The target is a DUF4258 domain-containing protein from the Microgenomates group.

Target sequence: MIIFSDHALEQNKKRKIPKKRIIETVRNPEEILDSFKGRKLTRKQFGNKILEVVTTAEGLNTIIITQYYLGGDYESKIRQKN

Starting antibody Fv, with heavy (HC) and light (LC) chains each numbered sequentially: VH: EVQLQQSGPELVQPGASVKISCKTSGYNLFLGAVHWVKQSHGKSLEWIGGINPNTGFTSYKQSFKDKATLTVDKSSSTAYMELNSLTSEDSAVYYCATQDFEYWGQGTLVTVSA VL: DILLTQSPAILSVSPGERVSFSCRASQSASDSLHWFQQRINGSPRLLIEYISTLQSGIPSRFSGSGSGTDFTLTINSVESEDIADYYCQQNEGDVITFGSGTKLEIK

Folding the sequences together gives this model.
């Protein structure tokens, strides 16, 4: 089951990213990267922005640690790699 | 575009073991747990257990702890369930599913001959 | 252990009728109650998650409601493609239970 951490909920009060987009990014990512402490970075494009969602595993659950949009510089670099 | 492709039907003798595969295609959807579900003919769905491919953590329904063994090969994006010491009560269709049961395999029929 | 009891076991309706499926938990359940459709010879398909959230691609004639121990799946106007078995599920992460199921038939 996908579960929002208290930190993810607190951060989203400021960032106001639709929960539907966050869940969709975890379920159907376009890019997946390994991160510190066994965390995963999942990424998906929404319009001209890339949403990154940081997750960790706990039992059979996926815990959302935090979420944010990447900057425009990163978006340009992704397009150039292809 | 996401698909869970299961191995084909099995006809086995009592006391044998069977190993069912569940391969993802499209994106790698083993970011979270993979679940296994039993359905006997004309009966409800019964959760067997789940495995987290990232940690190897497993959880089983109590009645399946000595029956089923769940494993994952991340390099091939394939989950496995082994059923041991088969009896006629194990004859069923077995499904794999993603963490939130959003995607399901096509099912694998296991028939244990009397 | 939560037991999910679905009633009735069989619903028989005419095309265009409104139909409701009942799911009752043996004790108060969390909002992690979900609904699945299974057509003959098909795999289960997620319809509704968290009581009332309709999955992408599911027709708007499907809806879910309820709280506590009593939950309902509703089809506003039944179509022939809705002939299937319907299951509720409680998902607590590491504890997962399916209901007994209700078969929908068309008269």
């Amino acid at each position: 089951m996908i579960i929002f951490s208290d930190h993810a909920l607190e951060q989203n009060k400021k960032r106001k990213i639709p929960k539907k987009r966050i869940i969709e990014t975890v379920r159907n990512p376009e890019e997946i990267l390994d991160s510190f402490k066994g965390r995963k970075l999942t990424r998906k494009q929404f319009g001209n922005k890339i949403l990154e969602v940081v997750t960790t595993a706990e039992g059979l659950n996926t815990i959302i640690i935090t979420q944010y949009y990447l900057g425009g510089d990163y978006e340009s670099k992704i397009r150039q790699k292809n | 575009e996401v698909q869970l492709q299961q191995s084909g039907p099995e006809l086995v003798q009592p006391g044998a073991s069977v190993k069912i595969s569940c391969k993802t295609s499209g994106y790698n959807l083993f970011l979270g747990a993979v679940h296994w579900v039993k359905q006997s003919h004309g009966k409800s769905l019964e959760w067997i257990g789940g495995i987290n491919p990232n940690t190897g953590f497993t959880s089983y329904k109590q009645s399946f702890k000595d029956k089923a063994t769940l494993t994952v090969d991340k390099s091939s994006s394939t989950a496995y369930m082994e059923l041991n010491s088969l009896t006629s009560e194990d004859s069923a269709v077995y499904y794999c599913a993603t963490q939130d049961f959003e995607y399901w395999g096509q099912g694998t029929l296991v028939t244990v001959s009397a | 252990d939560i037991l999910l009891t679905q009633s009735p076991a069989i619903l028989s309706v005419s095309p265009g009728e409104r139909v409701s499926f009942s799911c009752r938990a043996s004790q108060s359940a969390s909002d992690s109650l979900h609904w699945f459709q299974q057509r003959i010879n098909g795999s289960p398909r997620l319809l509704i998650e968290y009581i009332s959230t309709l999955q992408s691609g599911i027709p708007s004639r499907f809806s879910g409601s309820g709280s506590g121990t009593d939950f309902t799946l509703t089809i506003n106007s039944v179509e022939s493609e809705d002939i299937a078995d319907y299951y509720c599920q409680q998902n607590e992460g590491d504890v997962i239970t399916f209901g007994s199921g209700t078969k929908l038939e068309i008269k």

Every structure and binding outcome described here is a computational prediction, not a measurement.

The first mutant changes HC Leu31 to Val and outperforms the starting antibody in silico. In CDR-H1, the leucine rests against target Pro29 and Ile32. The shorter valine keeps only the Ile32 contact, while HC Asn54 comes to lie against target Lys40. A smaller hydrophobic side chain may let the neighbouring loops settle more comfortably. This mutant becomes the working design.

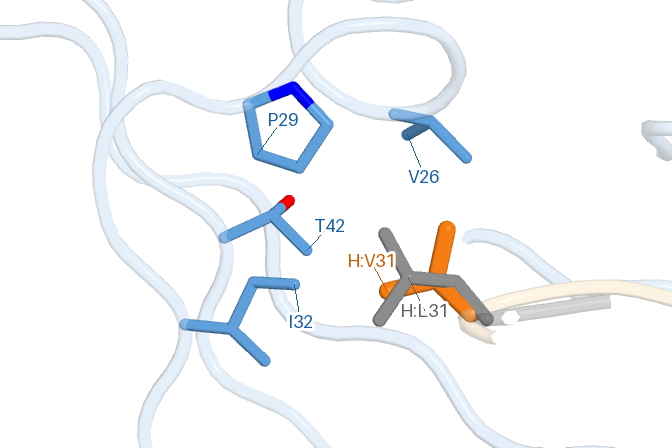
HC Leu31 to Val near target Pro29 and Ile32, with the old side chain in gray, the new one in orange and target residues in blue. Dashes in these pictures mark polar contacts in a single prediction; the text follows the consensus of the predictions, so the two can differ.

Changing LC Ser30 to Arg gives a poorer predicted binder. The CDR-L1 serine has no consistent contact, and the long, charged arginine only grazes target Phe4 and Asp6, forming no salt bridge. The antibody shifts and gains contacts with target Met1 and Leu60, but loses others, including the hydrogen bond from HC Gln99 to the backbone of target Thr62. Ser30 stays.

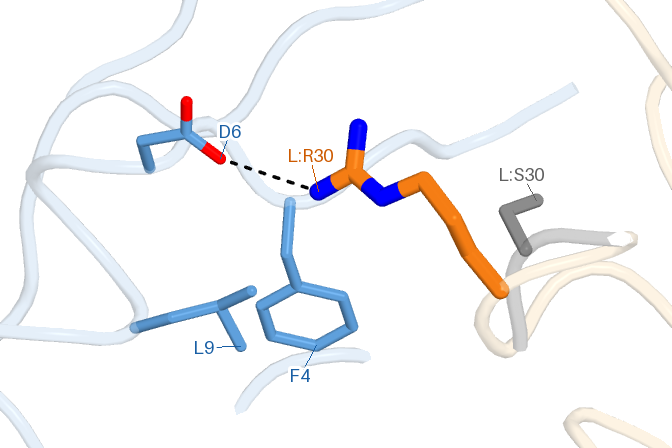
LC Ser30 to Arg beside target Phe4, Asp6 and Leu9, with the old binder laid onto the new pose.

With HC Asn52 to Leu and HC Asp100 to Gly, the antibody is far less likely to bind, by the model. Asn52 in CDR-H2 hydrogen-bonds to the backbone of target Gly59, which a leucine side chain cannot do. Asp100 in CDR-H3 hydrogen-bonds to the backbone of target Ile2 and forms a salt bridge with Arg27, and glycine gives up both. Either loss of polar contact could explain the result, and neither change is kept.

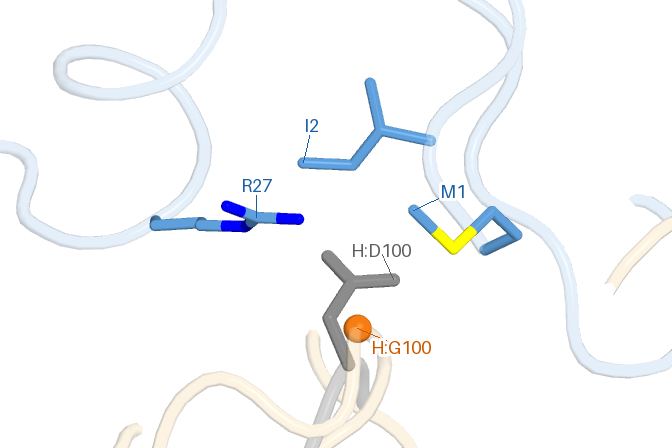
HC Asp100 to Gly with target Met1, Ile2 and Arg27.

The pairing of HC Ala33 to Arg with HC Phe57 to Asn is predicted to be severely damaging. Ala33 in CDR-H1 touches target Leu60, and Phe57 in CDR-H2 covers the loop formed by Gly59 and Leu60. The mutant cannot be placed reliably on the target, so its contacts are unknown. A bulky charge and the loss of an aromatic ring both seem ill suited to surrounding a leucine.

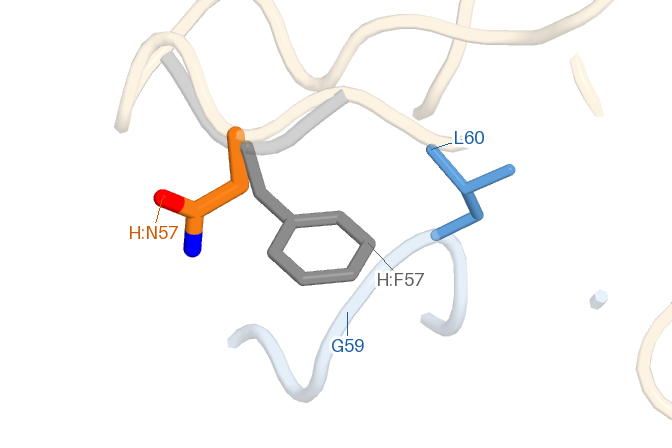
HC Phe57 to Asn near target Gly59 and Leu60, with the mutant laid onto the earlier design's pose.

LC Thr53 to Val underperforms the working design in silico. The CDR-L2 threonine makes no lasting contact, whereas valine leans on target Lys20. The pose moves, and LC Asp31 forms a salt bridge with target Lys19, but HC Val31 and Asn54 lose their contacts and HC Gln99 loses its bond to the target Thr62 backbone. In this background the exchange apparently does not pay, and the change is set aside.

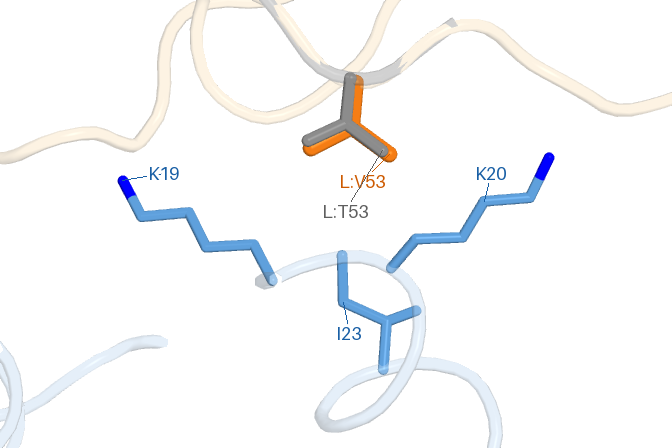
LC Thr53 to Val with target Lys19, Lys20 and Ile23, the old binder laid onto the new pose.

HC Ser59 to Leu together with HC Tyr103 to Phe is predicted to destabilize the complex. Leucine meets target Leu60 just as the CDR-H2 serine does, so its extra bulk reaches no new partner. Removing the hydroxyl of Tyr103 ends a faint contact with target Asn28. HC Asn54 also leaves target Lys40, and the HC Gln99 bond to the Thr62 backbone disappears. Both changes are dropped.

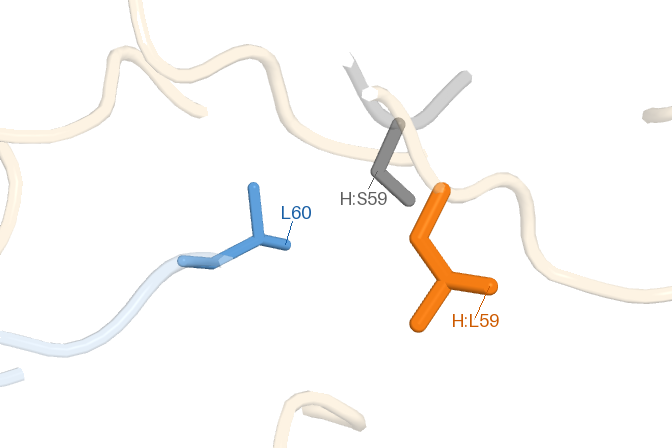
HC Ser59 to Leu next to target Leu60.

A mutant combining HC Gln99 to Tyr, HC Tyr103 to Leu and LC Asp94 to Phe is a much poorer predicted binder. No trustworthy pose emerges. In the working design, Gln99 lies against target Met1 and hydrogen-bonds to Thr62, Tyr103 brushes Asn28, and Asp94 in CDR-L3 contacts Leu60. Placing aromatic rings at two polar interface positions may disrupt the fit, although the three effects cannot be separated.

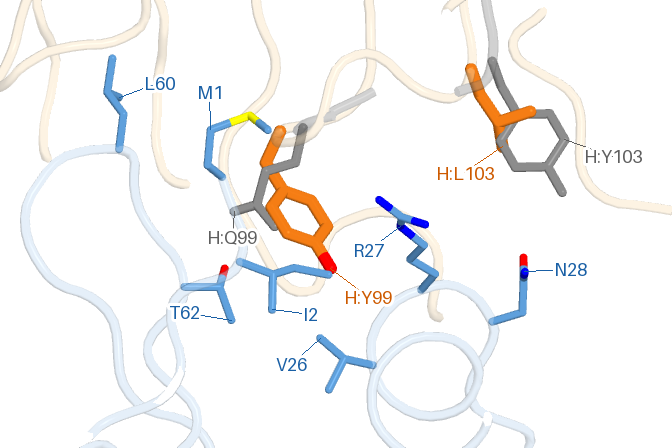
HC Gln99 to Tyr and HC Tyr103 to Leu, with target residues including Met1, Asn28, Leu60 and Thr62.

When LC Asn91 goes to Asp and LC Gly93 to Phe, the mutant underperforms by a wide margin in silico. In CDR-L3, aspartate sits more firmly against target Met1 than asparagine does. Phenylalanine only skims Met1 and Asn61 and loses the glycine's slight contact with Leu60. New hydrogen bonds from LC Tyr50 and Asp94 do not rescue the design. A charge beside the methionine side chain, or a ring where there was no side chain, may be responsible.

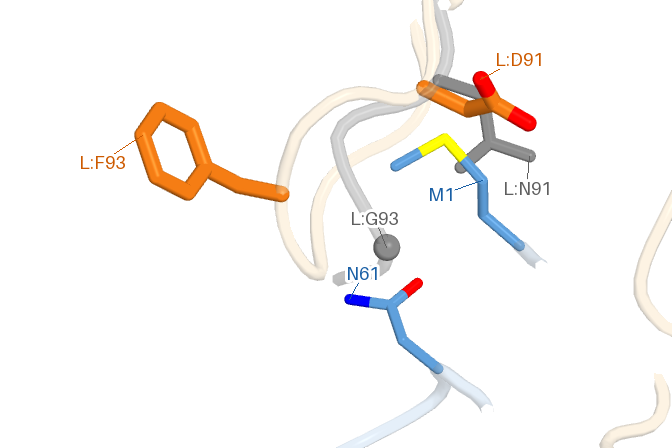
LC Gly93 to Phe and LC Asn91 to Asp near target Met1 and Asn61, with the old binder laid onto the new pose.

HC Gly50 to Met, LC Ser32 to Glu and LC Gly93 to Ile are together predicted to destabilize the complex greatly. All three original residues are small and make light contact: Gly50 with target Leu60, Ser32 with Met1, and Gly93 with both of these and Asn61. The model finds no dependable arrangement for the mutant, which suggests too little room for the added bulk. The working design is unchanged.

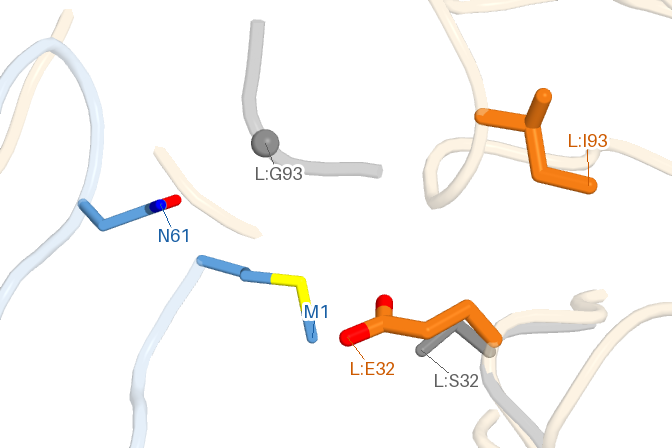
LC Gly93 to Ile and LC Ser32 to Glu near target Met1 and Asn61, with the mutant laid onto the earlier design's pose.

The single change of LC Ser32 to Asn makes binding less likely, by the model. Asparagine extends the serine's weak contact with target Met1 to Ile2 and Ile3, without engaging any of them firmly. Other LC residues gain contacts with Met1 and Ile2, while HC Asn54 loses Lys40. These contacts do not readily explain the outcome, and the serine is retained.

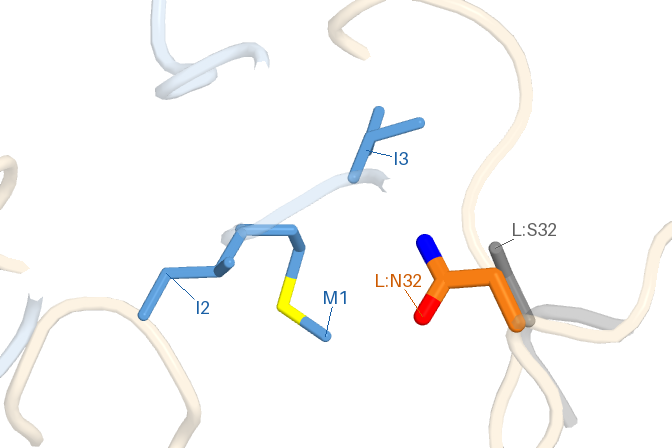
LC Ser32 to Asn along target Met1, Ile2 and Ile3, with the old binder laid onto the new pose.

Introducing HC Ala33 to Pro, HC Gly50 to Arg and LC Gly93 to Tyr yields a far poorer predicted binder. Its placement on the target is too uncertain to read contacts from. The alanine and both glycines border target Leu60, so large side chains may crowd that residue, and proline may distort the backbone. None of the changes is carried forward.

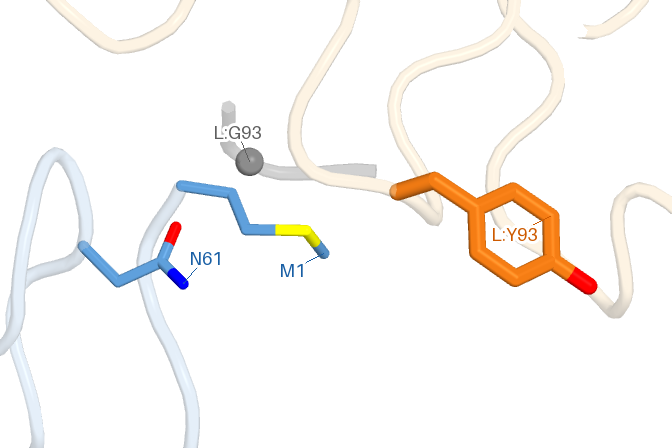
LC Gly93 to Tyr near target Met1 and Asn61, with the mutant laid onto the earlier design's pose.

The combination of HC Phe57 to Tyr, HC Asp100 to Asn and LC Thr53 to Val is predicted to be advantageous. Tyrosine preserves the aromatic cover over target Gly59 and Leu60. Asparagine gives up the salt bridge with Arg27, but keeps the hydrogen bond to the Ile2 backbone and now lies against Met1. Valine reaches target Lys19 and Lys20.

The pose shifts, with much the same trade as for Val53 alone: HC Phe101 meets target Met1 and LC Asp31 pairs with Lys19, while the HC contacts with Ile32, Lys40 and the Thr62 backbone go. HC Trp47 also meets Leu60. Because Val53 alone underperforms, the gain presumably needs one or both HC changes. A neutral amide may suit the hydrophobic Met1 and Ile2 better than a carboxylate does. All three changes enter the working design.

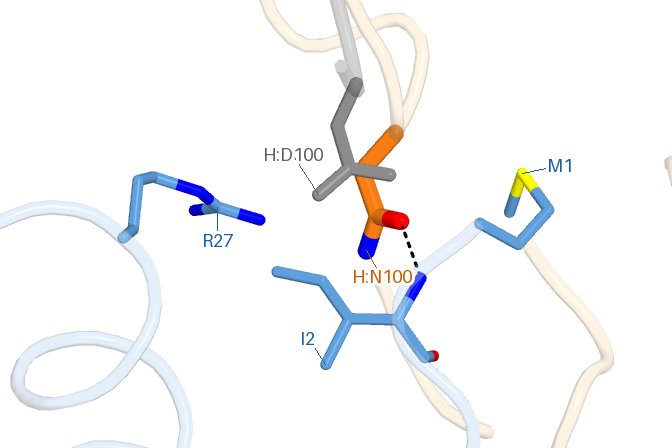
HC Asp100 to Asn with target Met1, Ile2 and Arg27.

HC His35 to Trp, paired with HC Ser59 to Met, leaves the antibody much less likely to bind, by the model. His35 lies at the edge of both target Met1 and Leu60, and Ser59 flanks Leu60. Both replacements are larger, and no credible complex is obtained. Crowding is a plausible cause, consistent with the earlier mutant carrying leucine at HC position 59.

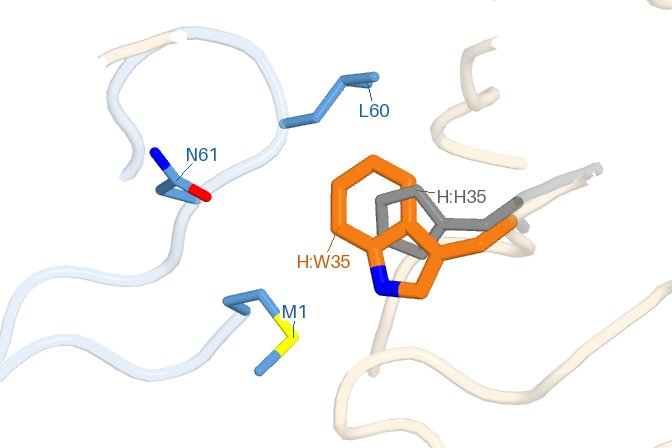
HC His35 to Trp with target Met1, Leu60 and Asn61.

LC Asn91 to Ser is predicted to be tolerated, with no clear gain or loss. Asparagine now rests against target Met1, whereas the shorter serine makes only glancing contact with Met1 and Ile3. This contact seems to contribute little, perhaps because several other residues surround the methionine. The working design keeps Asn91.

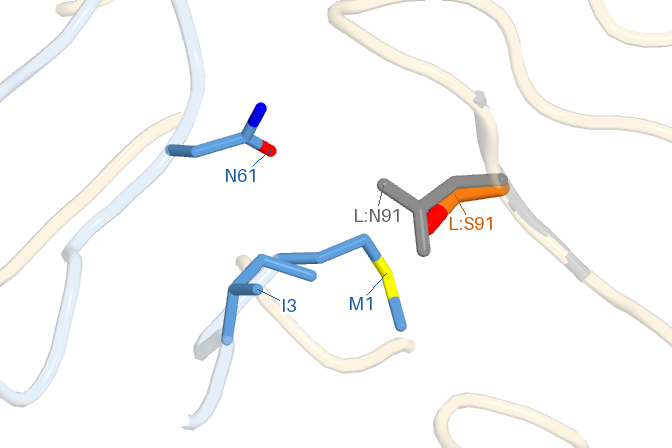
LC Asn91 to Ser with target Met1, Ile3 and Asn61.

Changing HC Phe30 to Val and HC Gly32 to Pro gives a better predicted binder. Neither original CDR-H1 residue touches the target consistently. Valine does not either, and proline only brushes target Thr62. HC Gln99 gains a hydrogen bond to the backbone of target Leu60, while HC Trp47 loses contact with that residue. The benefit is probably indirect, perhaps from a stiffer or reshaped loop, and cannot be assigned to either change. Both join the working design.

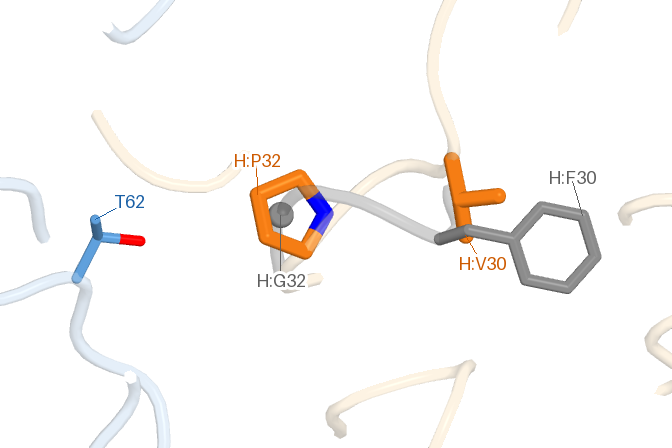
HC Gly32 to Pro and HC Phe30 to Val near target Thr62.

In this new background, LC Asn91 to Ser performs about as well as the working design in silico. Once again, a firm contact with target Met1 gives way to light contact with Met1 and Ile3. The position appears to accept either small, neutral polar residue, and the asparagine remains.

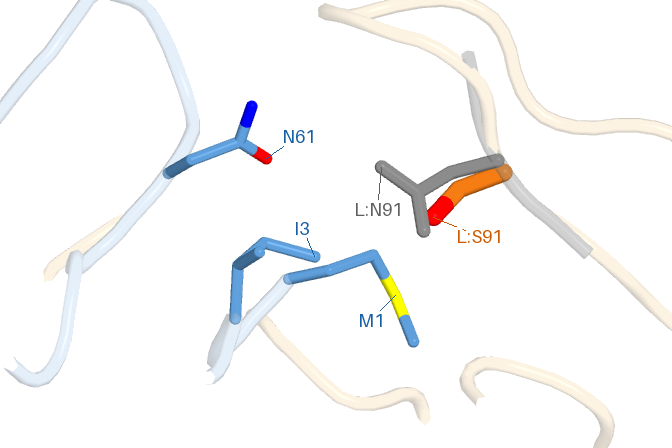
LC Asn91 to Ser beside target Met1, Ile3 and Asn61.

The change of LC Ile96 to Leu produces a poorer predicted binder. Both CDR-L3 side chains sit against target Met1, and the mutant even adds a hydrogen bond from HC Asn52 to the backbone of target Gly59. The contacts do not account for the decline, though the branching of isoleucine may fit this spot better. Ile96 is kept.

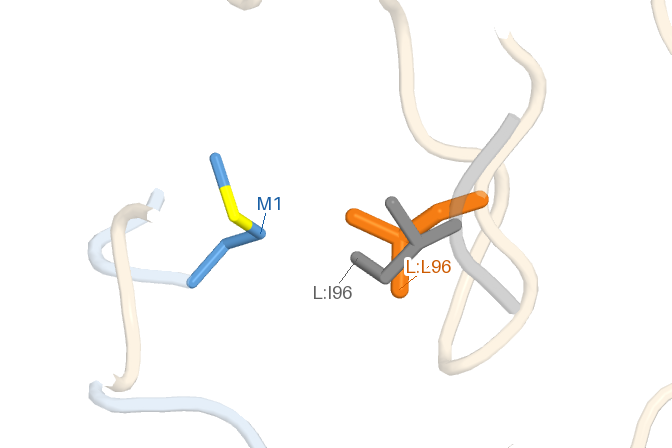
LC Ile96 to Leu against target Met1.

The best design overall carries HC Val30, Val31, Pro32, Tyr57 and Asn100, together with LC Val53. It is a far better predicted binder than the starting antibody, and its interface is modelled with confidence.

Final sequence: VH: EVQLQQSGPELVQPGASVKISCKTSGYNLVVPAVHWVKQSHGKSLEWIGGINPNTGYTSYKQSFKDKATLTVDKSSSTAYMELNSLTSEDSAVYYCATQNFEYWGQGTLVTVSA VL: DILLTQSPAILSVSPGERVSFSCRASQSASDSLHWFQQRINGSPRLLIEYISVLQSGIPSRFSGSGSGTDFTLTINSVESEDIADYYCQQNEGDVITFGSGTKLEIK

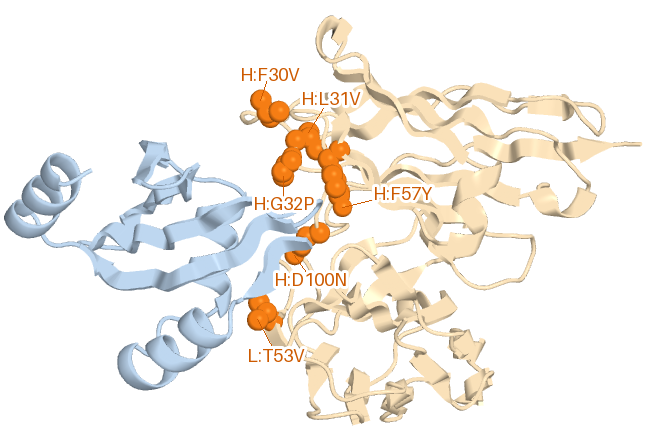
The final complex, with the target in pale blue, the binder in pale orange and side chains that differ from the start as orange spheres.

The predictions favor a binder that encloses two hydrophobic target residues, Met1 and Leu60. Met1 is surrounded by HC Gln99, Asn100 and Phe101 and LC His34, Asn91 and Ile96, all neutral or hydrophobic side chains. Leu60 is held by the small HC Ala33 and Ser59, along with HC His35, an aromatic ring at HC position 57 and LC Asp94.

Around these, the model favors hydrogen bonds to exposed target backbone. HC Asn100 and LC Tyr50 bond to Ile2, and HC Gln99 and LC Asp94 bond to Leu60. Acidic side chains meet the target's basic helical residues, with HC Glu102 and LC Glu49 at Arg27 and LC Asp31 at Lys19, so HC position 100 needs no charge. LC Val53 adds contact with target Lys20, but is favored only in company with HC Tyr57 and Asn100.

The predictions argue against enlarging HC Ala33, His35, Gly50 and Ser59 or LC Gly93, and against removing the polar groups of HC Asn52, Gln99 and Asn100, although this evidence comes from combined changes. Single changes further suggest keeping serine at LC positions 30 and 32, and isoleucine at LC position 96.